# Minibinder mutations against a Helicobacter acetyl transferase

The target was an acetyl transferase from Helicobacter, possibly a single domain of the protein. Its binding site consisted almost entirely of loops and faced a helical minibinder of 64 residues.

Target sequence: MKSPKQIIIWGGMGQAKVLHQLIRQTNFGQVCAVFDNNPNITPPLQNIPLYYGLDSYKDFIQTTHDKSNYMGIVAVASGHRGKDRIAFLEIFQKDGLHTPNLIHKQATILSPIHHSMQEYGIQILANSMIGVEVQLGKGVIVNSLANIEHECIIGNGVHIAPSATLCGGVKVGDYSFIGANAVVLPHLVIGKNVIVGAGSVVTKNIPDNSIVYGNPARIKPSS

Starting binder sequence: GPSPEEIAEDLKQLQDPEMQEILIDLGKNPDSPPDLVQNVIDWLEEYLPDDPKAKEILDLLRNR

Predicted complex (target, then binder):
Amino acid sequence: MKSPKQIIIWGGMGQAKVLHQLIRQTNFGQVCAVFDNNPNITPPLQNIPLYYGLDSYKDFIQTTHDKSNYMGIVAVASGHRGKDRIAFLEIFQKDGLHTPNLIHKQATILSPIHHSMQEYGIQILANSMIGVEVQLGKGVIVNSLANIEHECIIGNGVHIAPSATLCGGVKVGDYSFIGANAVVLPHLVIGKNVIVGAGSVVTKNIPDNSIVYGNPARIKPSS
Amino acid sequence: GPSPEEIAEDLKQLQDPEMQEILIDLGKNPDSPPDLVQNVIDWLEEYLPDDPKAKEILDLLRNR
């Protein structure tokens, strides 16, 4: 019998706790270490060590045998850190670790994850819905109760926060954050590096590098 | 200038802990997109120049 898959997590904050529970519910593997760049945090997972900094990760990997039995999970969910998620996924892959998708059992998925996407590091959390013909980029987080309607195209490193709704045919550029309980109306294009504030109703296309909020959402500064 | 109602709404948005976390992270990350950082700076300077939280975030963004 082979030993269980070993899991390391980058990110020691609340997302680590969320993903740990998902991993346990799915019997996906055993979390053996957590890494974070913040020296002032408390270890997030009971009886699982927390290591500080990229150097400690490099030391861990250099002393690890059978790296093909290891999976790297990125628990960096803060709204603007999609680029960081992608960077850590790439570090794990370069070091020979698998970077699987994590899908909650209670998510509804009407667009099956294609075989070529198995190492995308996508996180699809509890009671979320992925509609028909949706495309998801690498390192996407579809958070709890988020609703991605049919034919949306979601770029790399996008985070769709809890209870957000993307109506049909919406496109979201790389690294954008759609805030909790926000709604994006049908067929709109959200650019890359956009921050949509929580509770917003987006009624117009949003250019790259924007911050928007409100109902109807307004781009800031609005002059 | 922005109306009193616009300023009040912007203050409400800045009071959101999630928005604060995002803006602080932008200021701490040297790889944050320059155009996004500038748009946030312009927003806070024009709409909320005297708010203590906005001043804290501006310091982070300007000193990246």

Initially, binder helix 1 lay against target Y213 and K220. Helix 2 covered target S78 to R81, F177, I195 and I211, while helix 3 ran from target N193 and N209 to P221 and S222. Residues numbered above 64 always belong to the target. All structures were modelled, and every effect on binding was a computed judgement of the interface rather than a measurement.

## 1. I22D+L26I+S32E+D35E

I22D+L26I+S32E+D35E was a far poorer predicted binder than the starting design. No reliable complex emerged. In helix 2, I22 had rested on target G79, F177 and I195, and L26 on H80. D35 had touched N209, while S32 had no consistent partner. Placing a charge on the greasy patch beneath I22 was a plausible cause, though no mutation was tested alone.

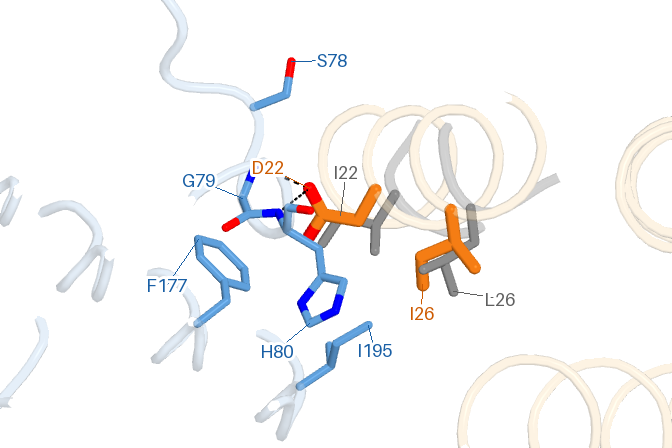
Binder mutations I22D and L26I near target G79, H80, F177 and I195, with old side chains gray, new ones orange and target residues blue. These views use one predicted model apiece and draw its polar contacts as dashes; only those that persist from model to model count as bonds in the text.

## 2. D42K

D42K left predicted binding about the same, and the starting design remained the current lead. Both side chains lay against target P221 from helix 3. Proline offers no charged partner, which may explain why reversing the charge mattered little.

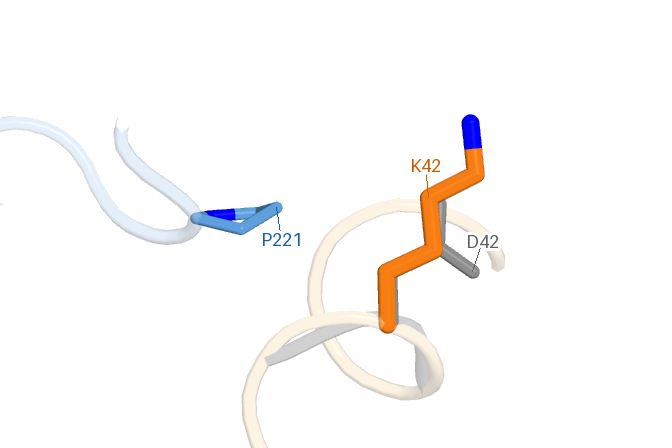
Binder mutation D42K beside target P221.

## 3. L36Y

L36Y was predicted to weaken binding sharply. L36, in helix 3, had nestled among target N193, I195, N209 and S210, whereas the tyrosine design could not be placed with confidence. The larger, rigid ring probably did not fit this space.

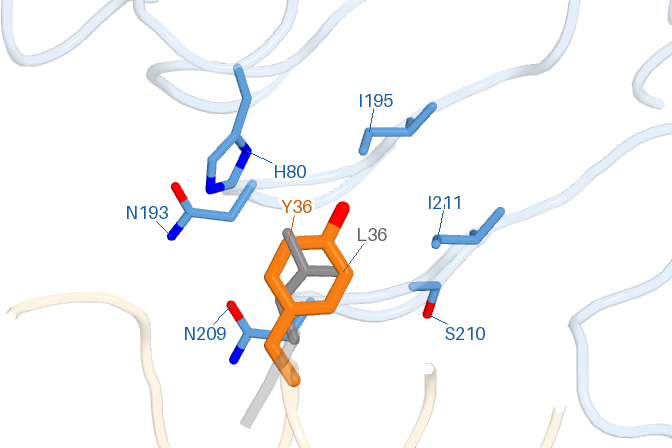
Binder mutation L36Y among target N193, I195, N209 and S210.

## 4. D10Q+Q13M+L36E+N39M

D10Q+Q13M+L36E+N39M scored far below the current lead in predicted binding. Its docking was uncertain. D10 had formed a salt bridge with target K220 and a hydrogen bond with Y213, which Q13 also touched. Methionine could not reproduce the hydrogen bond from N39 to the N209 backbone, and L36E brought a charge toward I195. Any of these changes could have contributed.

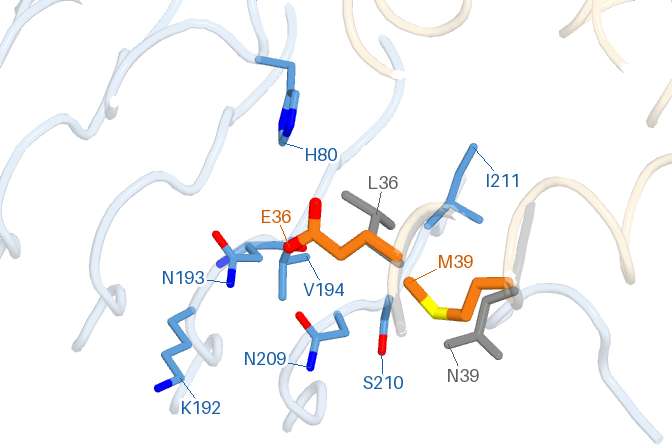
Binder mutations L36E and N39M near target N193, N209 and I211, with the variant overlaid on the earlier design's pose.

## 5. L26Y

L26Y was expected to be a much weaker binder. The tyrosine kept the contact with target H80 and reached I195, while binder D25 also met H80. These added contacts did not explain the result, although the ring may have been too bulky for this part of helix 2.

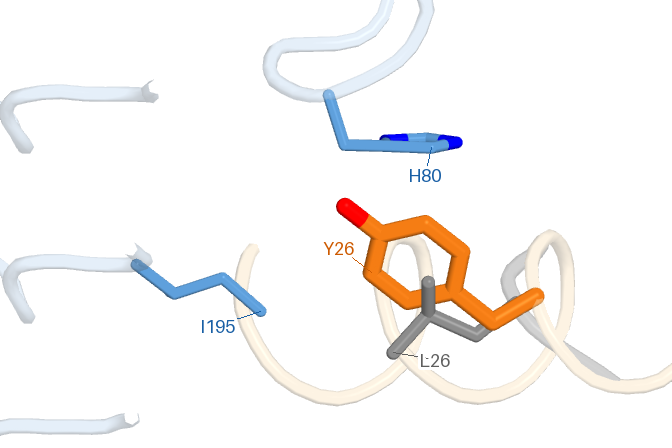
Binder mutation L26Y beside target H80 and I195.

## 6. E18D+I22M+D35N+E46D

E18D+I22M+D35N+E46D was predicted to diminish binding. Shortening E18 cost its contact with target F177. M22 kept the partners of isoleucine and added H80, N35 still touched N209, and position 46 stayed at the fringe of P221. The lost F177 contact or the greater flexibility of methionine might have been responsible.

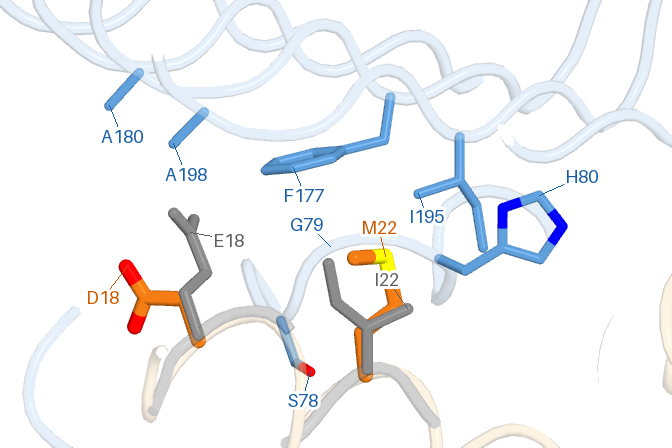
Binder mutations I22M and E18D near target G79, H80, F177 and I195.

## 7. D16E+E18D+L26Y+N39Q

D16E+E18D+L26Y+N39Q was a much poorer predicted binder. No dependable binding arrangement was found. D16 had only grazed target A198, but E18 had contacted F177, L26 had met H80, and N39 had bonded to the N209 backbone. L26Y had been strongly unfavorable alone and may have sufficed here.

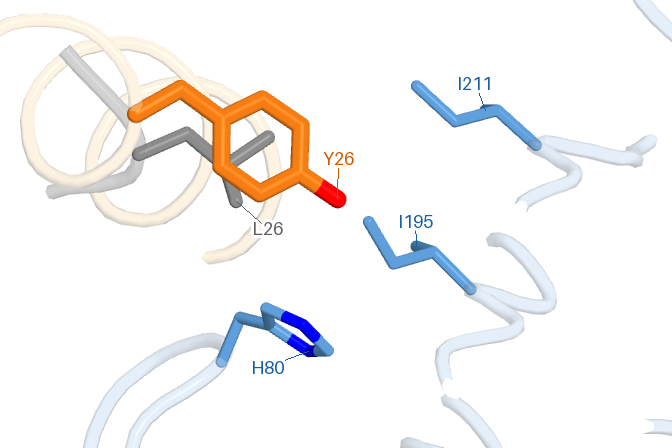
Binder mutation L26Y near target H80, I195 and I211.

## 8. W43D

W43D was predicted to weaken binding. The helix 3 tryptophan had covered target I211, Y213 and K220. Aspartate kept a hydrogen bond to Y213 and formed a salt bridge with K220, but gave up the packing against I211 and Y213.

Elsewhere, binder E6 and D10 gained contacts with R218, and Q13 with the A198 backbone. D10 lost its hydrogen bond to Y213, E18 left F177, and L36 left N193. The new polar interactions apparently could not replace a broad aromatic surface.

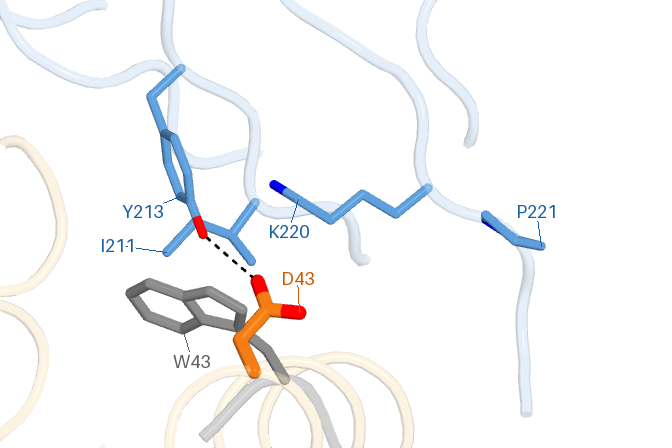
Binder mutation W43D among target I211, Y213, K220 and P221.

## 9. E6Y+D16L+E21K+E46L

With E6Y+D16L+E21K+E46L, predicted binding fell far below that of the current lead. Y6 lost a marginal contact with target R218, L16 and L46 only brushed A198 and P221, and K21 still touched S78. However, the binder shifted, and its M19 came away from I195. Removing four acidic residues may have reduced attraction to a site bearing R81, R218 and K220.

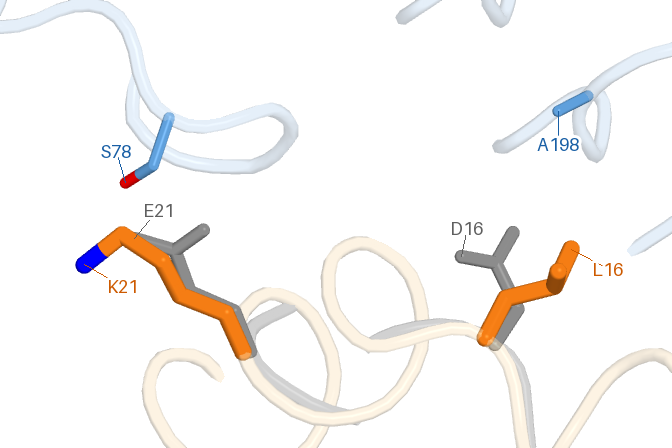
Binder mutations E21K and D16L near target S78 and A198.

## 10. Q13A

Q13A was predicted to boost binding and became the current lead. Alanine still rested against target Y213. Binder E9 gained a salt bridge with K220, D10 packed against that lysine, and L36 exchanged N193 for I211. W43 lost its I211 contact and its hydrogen bond to Y213. A small, helix-favoring residue may have let helix 1 settle more comfortably against the tyrosine.

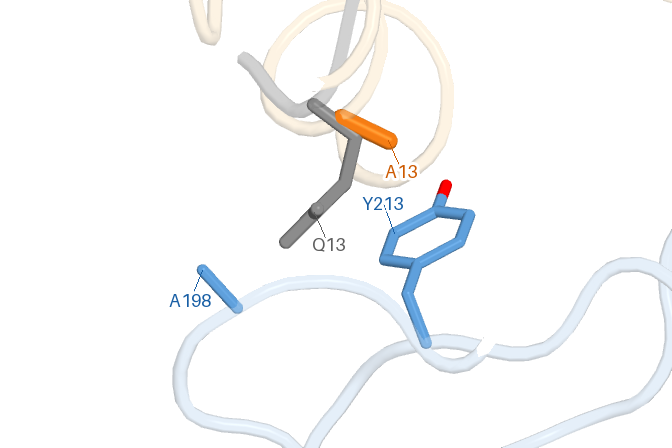
Binder mutation Q13A near target A198 and Y213.

## 11. E6A+E9Q+E21R+E46Q

E6A+E9Q+E21R+E46Q was expected to be a far weaker binder than the current lead. E9 had touched target Y213 and formed salt bridges with R218 and K220, whereas Q9 made only a hydrogen bond to R218. A6 and R21 lost faint contacts, and Q46 remained barely within reach of P221. The missing salt bridges were the likeliest cause, though the overall loss of negative charge could also have mattered.

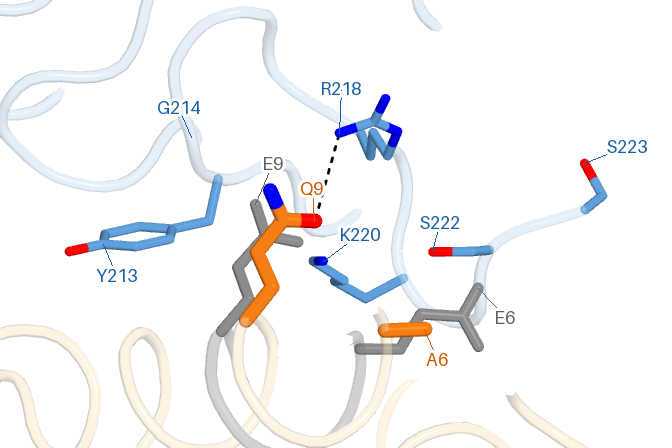
Binder mutations E9Q and E6A near target Y213, R218, K220 and S222.

## 12. S3T

S3T made no appreciable difference to predicted binding and was not kept. Neither side chain at this N-terminal loop position consistently reached the target.

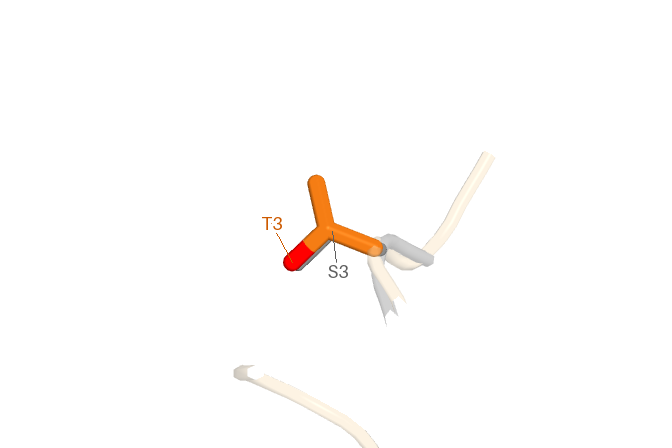
Binder mutation S3T, with no target residue close enough to be drawn.

## 13. A13G+D35N+L36I+Y47F

A13G+D35N+L36I+Y47F was predicted to diminish binding severely. The binder's position became uncertain. A13 had touched target Y213, D35 had met N209, and Y47 had rested on P221, while L36 had fitted against I195, N209 and I211. Glycine may have loosened helix 1, or isoleucine's branching may have suited position 36 poorly, but these effects could not be separated.

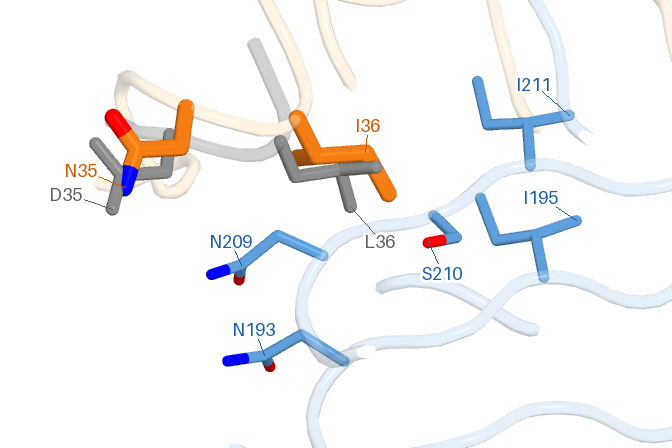
Binder mutations L36I and D35N near target I195, N209 and I211.

## 14. Y47E

Y47E was a better predicted binder and became the current lead, retaining Q13A. Glutamate preserved the contact with target P221 and added hydrogen bonds to the backbone of S222 and S223. Binder W43 regained I211 and E46 settled against P221, although D10 no longer packed against K220. A carboxylate appeared well suited to the exposed backbone at the end of the target chain.

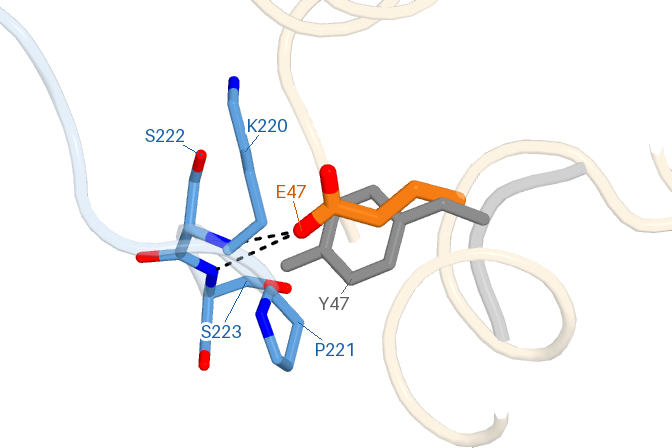
Binder mutation Y47E beside target P221, S222 and S223.

## 15. D10S+L26I+N29D+L60I

D10S+L26I+N29D+L60I was predicted to strengthen binding, and all four mutations joined the current lead. S10 replaced the salt bridge to target K220 with a hydrogen bond, I26 kept the H80 contact, and position 60 stayed away from the interface. In the loop after helix 2, N29 had lacked a regular partner, but D29 packed against H80 and hydrogen-bonded to it. Binder L36 lost I195, and E47 lost its bond to S223. The new H80 interaction was a plausible source of the gain, though it was not isolated.

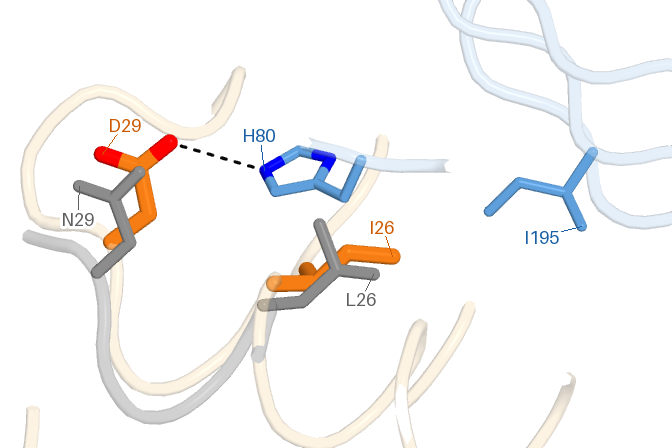
Binder mutations L26I and N29D near target H80 and I195.

## 16. P33Y

P33Y was expected to be a weaker binder and was not kept. The loop proline had touched target N193, whereas tyrosine contacted H80 and K83 and bonded to the H80 backbone. The binder's S32 backbone gained a bond to K83, E9 packed against K220, and L36 regained I195. However, D29 and S32 both lost their hydrogen bonds to H80. Proline may have held the loop in the shape those bonds required.

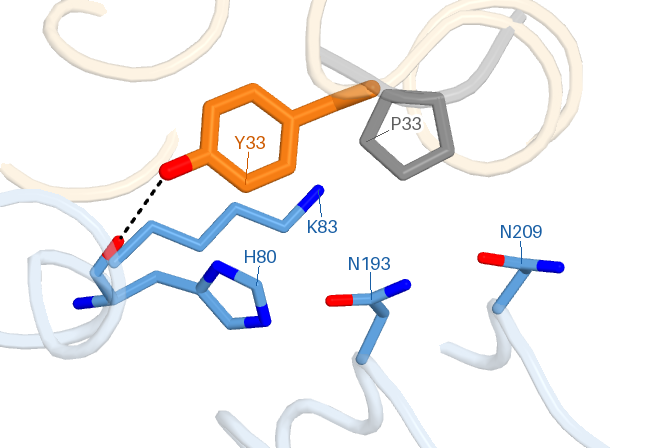
Binder mutation P33Y near target H80, K83 and N193.

## Final design and target preferences

Design 15 was the best overall, carrying D10S+Q13A+L26I+N29D+Y47E+L60I. It had a confidently modelled interface and was a far better predicted binder than the starting design.

Final binder sequence: GPSPEEIAESLKALQDPEMQEILIDIGKDPDSPPDLVQNVIDWLEEELPDDPKAKEILDILRNR

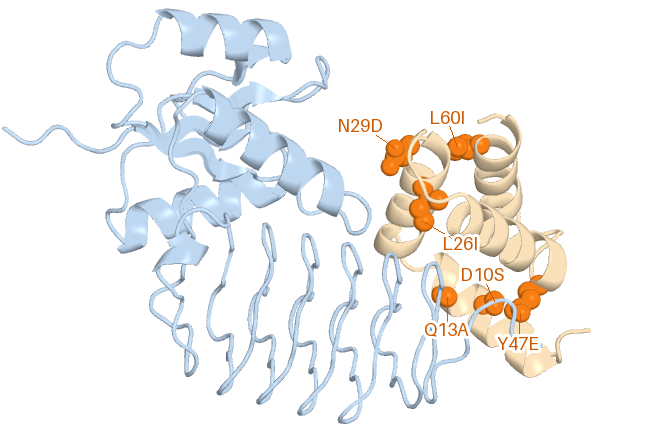
The final complex, with the target pale blue, the binder pale orange and side chains that differ from the start shown as orange spheres.

The predictions favored a nonpolar center, with binder M19 and I22 over target I195, I211 and F177, leucine at 36 against N209 and I211, and tryptophan at 43 across I211, K220 and P221. Single mutations supported alanine at 13 against Y213, glutamate at 47 beside S222, and proline at 33. Combined mutations suggested, less firmly, keeping E9 near R218 and K220, E18 against F177, N39 at the N209 backbone, and D29 with an aliphatic residue at 26 beside H80. Positions 3 and 42 tolerated the replacements tried.

The predictions disfavored tyrosine at 26, 33 or 36, aspartate at 43, and removing several acidic residues together. Designs with a charge at 22 or 36 also fared poorly, though always alongside other mutations. Additional contacts alone did not ensure stronger predicted binding.